The binder covers a largely hydrophobic surface of a bacterial protein containing a peptidase S24/S26A/S26B/S26C domain. The surface is built mainly from β-strands, with charged side chains around its rim.

Target sequence: MSKKVEISYFTGQVSCGFPSPADDYLEKKLSLDEHLVRRPTSTFFVKAEGESMMPVIRSGDLLVIDRAQTVKNGDIILAIIDGEFTVKRFLRSGGAIHLLPENHVYPPIEIKEEDRFELWGVVMHIIHSPHL

Starting binder, a minibinder of 94 residues: MSPIEKIRQALREFKKNPSNINLFKLMIAMEEALSEKPDDEEVYEAVIDTLGEAAEELGVDFDIEEVRKEAGGDAERLLRRMIEFQMKNLRVKV

The two are predicted to dock like this:
Amino acid sequence: MSKKVEISYFTGQVSCGFPSPADDYLEKKLSLDEHLVRRPTSTFFVKAEGESMMPVIRSGDLLVIDRAQTVKNGDIILAIIDGEFTVKRFLRSGGAIHLLPENHVYPPIEIKEEDRFELWGVVMHIIHSPHL
Amino acid sequence: MSPIEKIRQALREFKKNPSNINLFKLMIAMEEALSEKPDDEEVYEAVIDTLGEAAEELGVDFDIEEVRKEAGGDAERLLRRMIEFQMKNLRVKV
Repeated sequence: MSKKVEISYFTGQVSCGFPSPADDYLEKKLSLDEHLVRRPTSTFFVKAEGESMMPVIRSGDLLVIDRAQTVKNGDIILAIIDGEFTVKRFLRSGGAIHLLPENHVYPPIEIKEEDRFELWGVVMHIIHSPHL
Repeated sequence: MSPIEKIRQALREFKKNPSNINLFKLMIAMEEALSEKPDDEEVYEAVIDTLGEAAEELGVDFDIEEVRKEAGGDAERLLRRMIEFQMKNLRVKV
């Protein structure tokens, strides 16, 4: 049996600009294993490399991907297009699939022929480690 | 195709071309096999052997004997050990 580790987290919000009242926070317990890995048999961890999803995904971030998650508009997905992995924001609109970078320097990808598109999973969590 | 045959096919493709896509497909085949047959000893051993072969092909230091000891024949524990392999070796361009 794997060891379960519970940590405390607070349910309130912390303002990144202006001070917020500290008494808005409520402590809860969290198992990171259960939080991040809801379905171990369909969950993958991959490291992102590149800039097209900046600032949402930074190079070096760890992505938690669930292959069994049903994709919906606005999700970030892992897909294969023309034999190459890509990670982009998913939008189905007007009968076409659009794969949108977060970094506007990069062009969107429009998928007109759905047989060139393979969905491989939905990014459920992005883990950024500023000290690594 | 049986779970073990899927693993073997994915391993052959990975050895032919050790790309990130083929490594990902190999990891999927192993996870699906353990999920489908968590109590099947042949599946369990095929996964451990395959992880060792994948580590050899990549030239990475992954102590398969320590993984075998720590998993202790349990499919869920083996799946969680596979996460460490993924974190070290799976990459995707964004």

The binder's second helix lies across target F44, F85 and W120, and its fifth helix rests against target F45. Its C-terminal strand pairs with the target strand that carries K47 and E49.

All structures and effects on binding described here are computational predictions, and none is measured. Each mutant is compared with its parent, the best design up to that point. Changes always refer to binder positions.

## Mutant 1: position 75

With A to E at position 75, predicted affinity is higher than for the starting design. Neither side chain makes a lasting contact with the target from this site in the fifth helix. Elsewhere, binder I21 gains a contact with target W120, but the contacts do not explain how the change produces this benefit. The mutant becomes the parent.

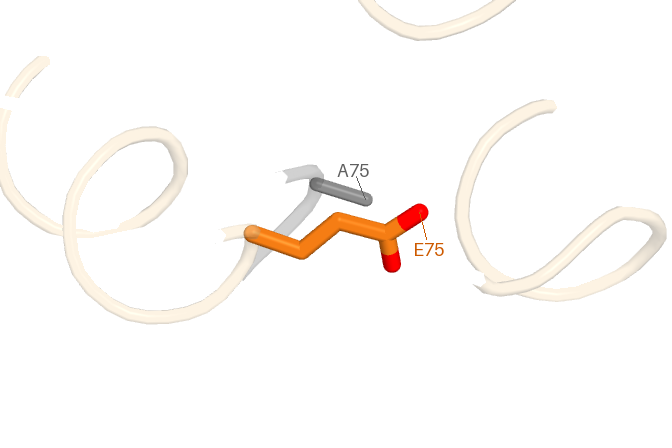
A to E at position 75, with no target residue near enough to draw; close-ups show the old side chain in gray, the new one in orange and target residues in blue. Throughout, dashed lines are the polar contacts of just the one model drawn; the text goes by what most predictions agree on, which may be fewer bonds.

## Mutant 2: position 90

With L to I at position 90, modelled binding is weaker than for the parent. Both residues sit in the binder's strand, touch target V46 and form backbone hydrogen bonds with target K47. The differences lie elsewhere: the strand gains a backbone pairing with target V87, while binder E31, R80 and Q86 lose contacts with target T41, D33 and F45, respectively. A small shift of the whole binder may be responsible. The parent is kept.

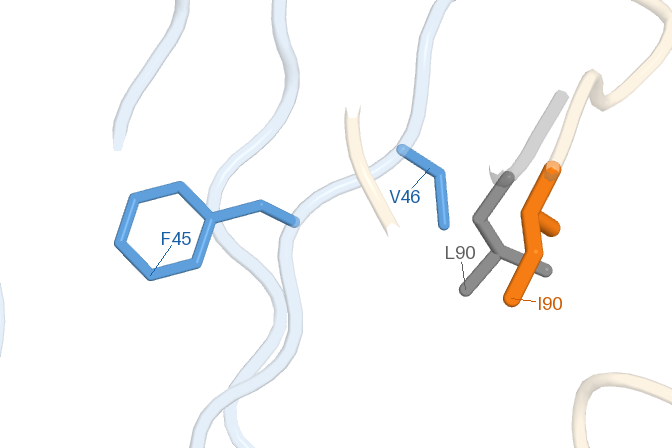
L to I at position 90, beside target F45 and V46.

## Mutant 3: position 84

Carrying E to R at position 84, the design is predicted to be a weaker binder than the parent. This fifth-helix position has no stable target contact with either charge. Binder R80 and I83 gain contacts with target D33 and V37, while binder I21 and Q86 lose theirs with target W120 and F45. Any effect of the charge reversal appears indirect, and the change is dropped.

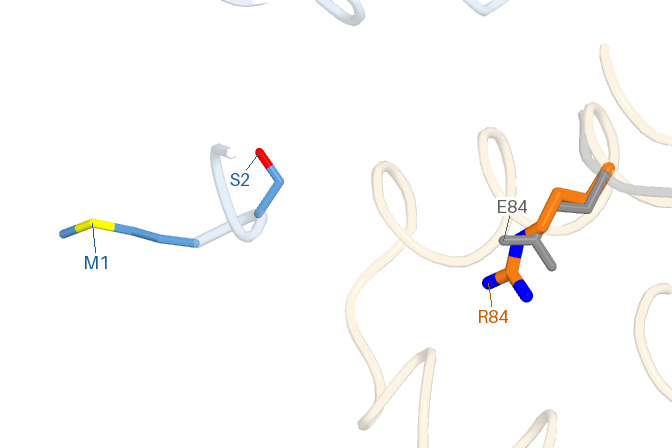
E to R at position 84, with target M1 and S2.

## Mutant 4: position 81

On changing R to E at position 81, computed binding holds steady. Neither side chain engages the target from this site in the fifth helix, which may be why a full charge reversal is tolerated. The parent stays.

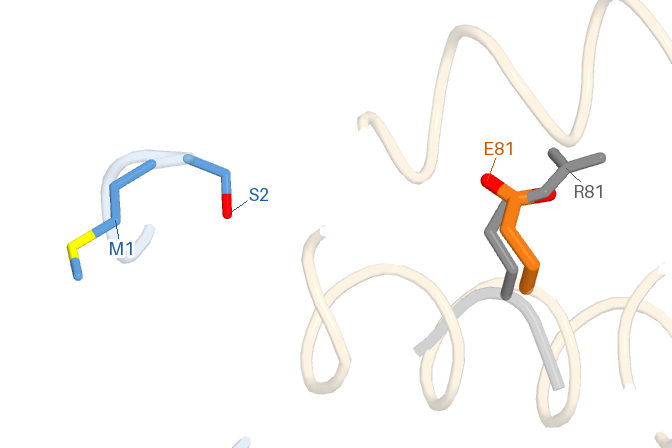
R to E at position 81, with target M1 and S2.

## Mutant 5: position 81

R to M at position 81 leaves predicted binding essentially unaffected. Methionine also finds no lasting partner on the target. Positive, negative and nonpolar side chains thus perform alike here, and the parent retains R81.

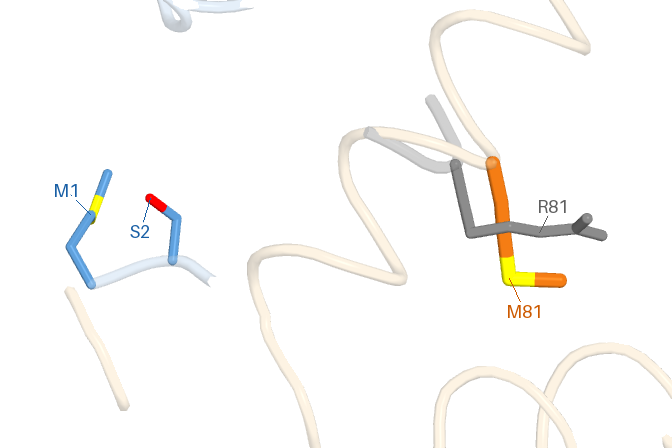
R to M at position 81, with target M1 and S2.

## Mutant 6: position 87

For M to R at position 87, predicted affinity is lower than the parent's. Methionine reaches from the fifth helix to target F45 and L62. Arginine touches the same residues, but brings a charge to a nonpolar patch without gaining a salt bridge, which plausibly accounts for the decline. Binder I21 also loses its contact with target W120. The change is not kept.

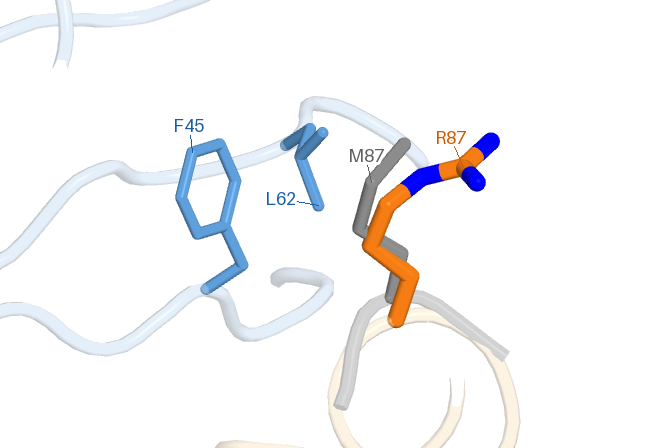
M to R at position 87, against target F45 and L62.

## Mutant 7: positions 27, 28 and 90

With M to F at position 27, I to V at position 28 and L to I at position 90, modelled binding is stronger than for the parent. All three positions keep their target partners: F44 for position 27; F44, R67 and W120 for position 28; and V46 and K47 for position 90. Binder F24 now also reaches target R67, and binder I21 exchanges target W120 for E84.

An aromatic ring next to target F44, together with a smaller neighbor, may seat the second helix better. No single change can be credited, although I90 was unfavorable alone, so either the helix changes outweigh it or its effect depends on them. All three pass into the new parent.

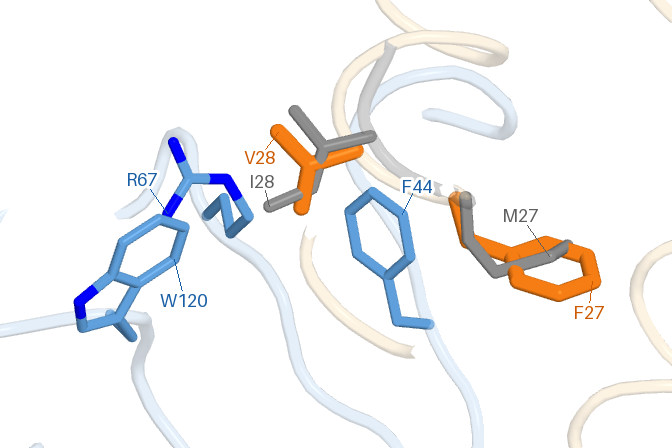
M to F at position 27 and I to V at position 28, with target F44, R67 and W120.

## Mutant 8: positions 24, 77 and 91

Carrying F to L at position 24, R to K at position 77 and R to E at position 91, the design is expected to bind far more weakly than the parent. Binder F24 spans target F44, V46, R67, L78, F85 and W120, whereas leucine reaches only V46, F85 and W120. In the strand, binder R91 forms a salt bridge with target E49. Glutamate removes the like-charge pairing with target K47, but puts a negative charge beside E49. Binder K77 lies against target M1 and S2, where arginine only grazed M1.

The less complete hydrophobic packing and the lost salt bridge are both plausible causes, and this mutant cannot separate them. The parent is kept.

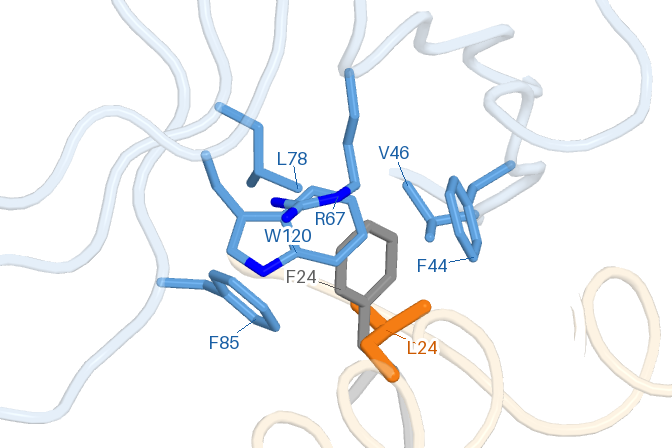
F to L at position 24, among target F44, V46, R67, L78, F85 and W120.

## Mutant 9: positions 35, 80 and 86

On changing S to D at position 35, R to H at position 80 and Q to N at position 86, computed binding drops sharply. The mutant cannot be placed reliably on the target, so its contacts are unknown. In the parent, S35 hydrogen-bonds to target T41, R80 forms a salt bridge with target D33, and Q86 lies against target F44 and F45 and bonds to the F45 backbone. Histidine and asparagine may be too short to preserve these links, and aspartate adds a charge beside target T41. None of the changes is kept.

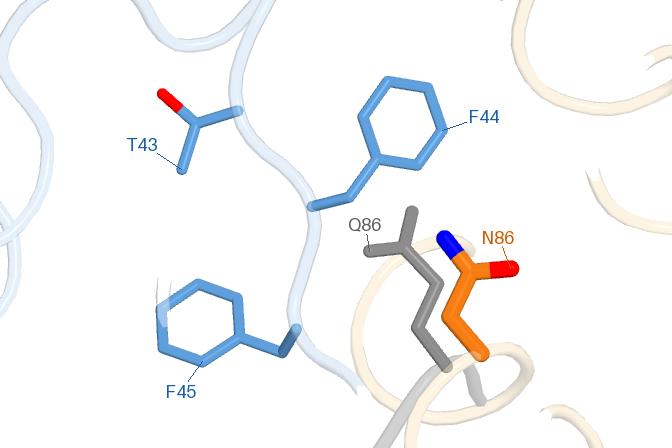
Q to N at position 86, with target T43, F44 and F45.

## Mutant 10: positions 24, 80 and 87

F to V at position 24, R to M at position 80 and M to I at position 87 together give poorer predicted binding. Binder V24 keeps target F44, F85 and W120 but no longer reaches V46, R67 or L78. Binder F27, V28 and E31 all lose touch with target F44, suggesting that the second helix sits differently. Methionine at position 80 gives up the salt bridge with target D33, while isoleucine at position 87 still meets target F45 and L62. The cost cannot be assigned to one change, and the parent stands.

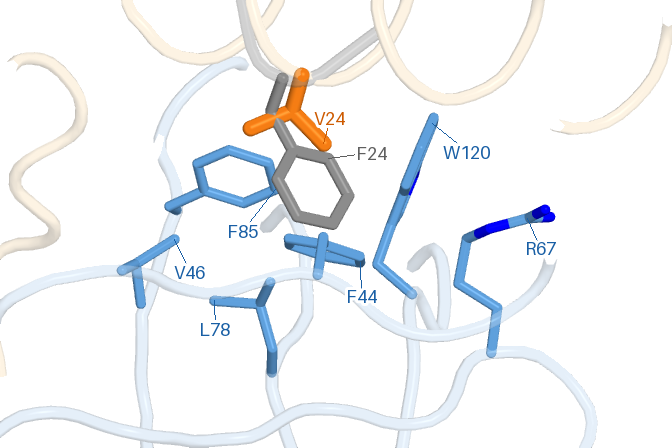
F to V at position 24, among target F44, V46, R67, L78, F85 and W120.

## Mutant 11: positions 25, 27 and 91

For K to L at position 25, F to L at position 27 and R to E at position 91, predicted affinity is far below the parent's. No dependable binding arrangement emerges. In the parent, K25 rests on target W120, F27 on target F44, and R91 pairs with target E49. Glutamate at position 91 also appears in mutant 8, which makes repulsion from target E49 a reasonable suspect, though neither mutant isolates it. The changes are discarded.

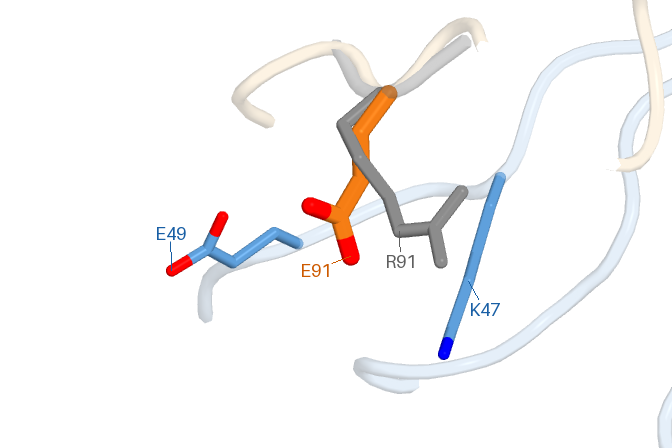
R to E at position 91, beside target K47 and E49.

## Mutant 12: positions 31, 86 and 94

With E to L at position 31, Q to Y at position 86 and V to Q at position 94, modelled binding is much weaker, and the binder's position on the target is uncertain. The parent's E31 touches target T41 and F44, and its Q86 bonds to the backbone of target F45. Its terminal V94 nestles against target A48, G50 and V87, with backbone hydrogen bonds to target E49 and S52. Tyrosine may be too bulky to replace the amide, and glutamine too long and polar for the valine site. Their shares, and that of leucine, are unresolved. The parent is kept.

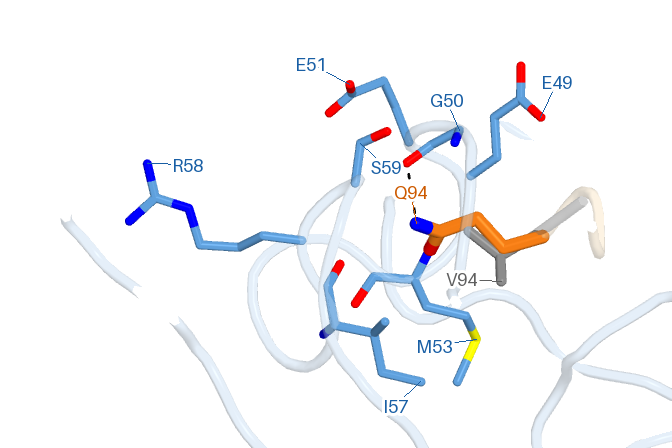
V to Q at position 94, near target E49, G50, E51 and M53.

## Mutant 13: positions 24, 32 and 92

Carrying F to W at position 24, E to A at position 32 and V to A at position 92, the design is predicted to be a much weaker binder. It has no trustworthy modelled complex. Tryptophan may overfill the space occupied by binder F24. Alanine at position 32 cannot form the parent's salt bridge with target R67, and at position 92 it offers less surface to target V46, L78 and F85. Any of these could contribute, and none is carried forward.

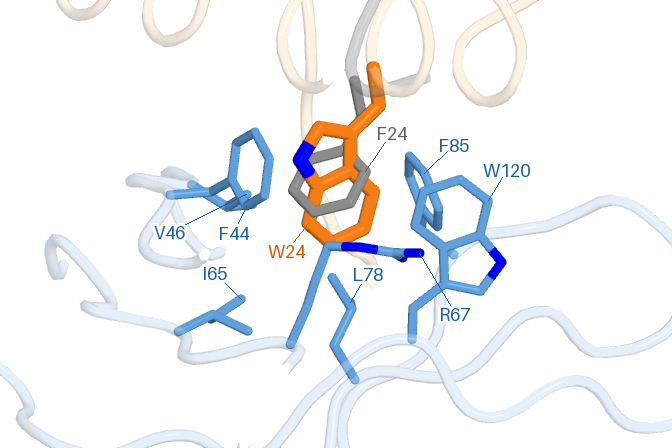
F to W at position 24, among target F44, V46, R67, L78, F85 and W120.

## Mutant 14: position 92

On changing V to N at position 92, computed binding falls steeply, and the binder no longer docks convincingly. In the parent, V92 presses against target V46, L78 and F85 while its backbone pairs with target K47 and E49. Asparagine is similar in size, but it is polar and less inclined to form a strand. This single change suggests that the site needs hydrophobic bulk, in line with the alanine in mutant 13. V92 is retained.

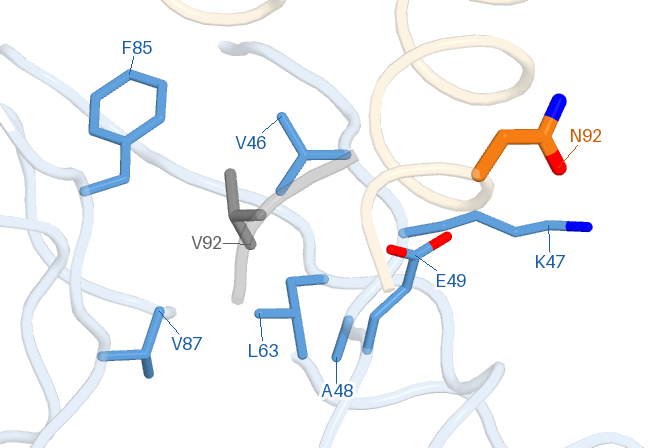
V to N at position 92, laid onto the parent's pose, with target V46, K47, A48, E49, F85 and V87.

## Mutant 15: position 31

E to Q at position 31 greatly improves predicted binding. Glutamate in the second helix lies against target T41 and F44 without hydrogen bonding to them. Glutamine keeps those contacts and adds hydrogen bonds to the backbone of target P40, T41 and T43. The likely reason is that its amide can donate hydrogen bonds to backbone carbonyls, which a charged carboxylate cannot do, and it does so with almost no change in shape. This mutant becomes the parent.

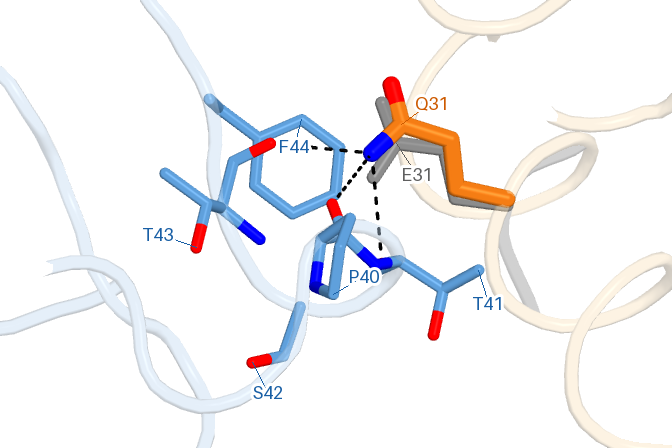
E to Q at position 31, beside target P40, T41, S42, T43 and F44.

## Mutant 16: position 76

For E to T at position 76, predicted affinity is similar to the parent's. Binder E76, in the fifth helix, lies near the like-charged target E34, whereas threonine has no persistent target contact. Removing this apparent repulsion brings no clear gain, perhaps because water screens it. The parent is kept.

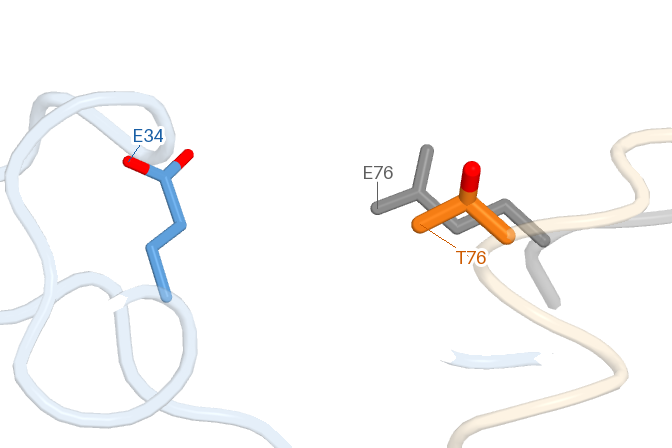
E to T at position 76, with target E34.

## The resulting design

Mutant 15 is the best design overall, with a confidently modelled interface and much stronger predicted binding than the starting binder. It carries M to F at position 27, I to V at position 28, E to Q at position 31, A to E at position 75 and L to I at position 90.

Its sequence: MSPIEKIRQALREFKKNPSNINLFKLFVAMQEALSEKPDDEEVYEAVIDTLGEAAEELGVDFDIEEVRKEAGGDEERLLRRMIEFQMKNIRVKV

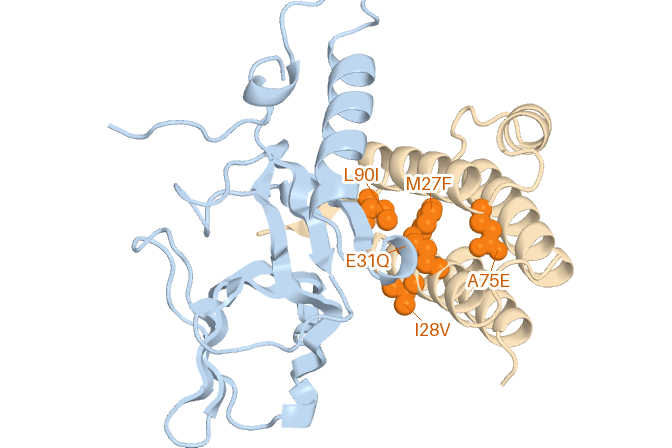
The whole complex, with the target in pale blue, the binder in pale orange and side chains that differ from the start as orange spheres.

## What the predictions favor

The predictions favor a close hydrophobic fit on the target's strands. Binder F24 and V92 both meet target V46, L78 and F85, with F24 extending to target F44 and W120. Valine is preferred to a polar residue at position 92. Every replacement of F24, smaller or larger, fares worse, though always alongside other changes. Binder F27 and V28 suit the area around target F44, with their support coming only from a combined mutant. Position 87 favors a nonpolar side chain such as methionine against target F45 and L62.

Around this core, the favored polar groups match specific partners. The clearest is a neutral amide at binder position 31, bonding to the backbone of target P40, T41 and T43. The best design also keeps binder Q86 on the backbone of target F45, and pairs residues 90 to 94 with the target's strand, ending in a compact valine. Its salt bridges join binder E32 to target R67, binder R91 to target E49, and binder R80 to target E34 (D33 in earlier parents). These features are changed only in groups, so their individual worth is uncertain.

The predictions argue against charge or polarity in the hydrophobic sites, against glutamate at position 31 and, more tentatively, against a negative charge facing target E49. The changes tried at positions 76 and 81 make little difference, but positions without direct contacts are not always neutral: glutamate is favored over alanine at 75 and over arginine at 84.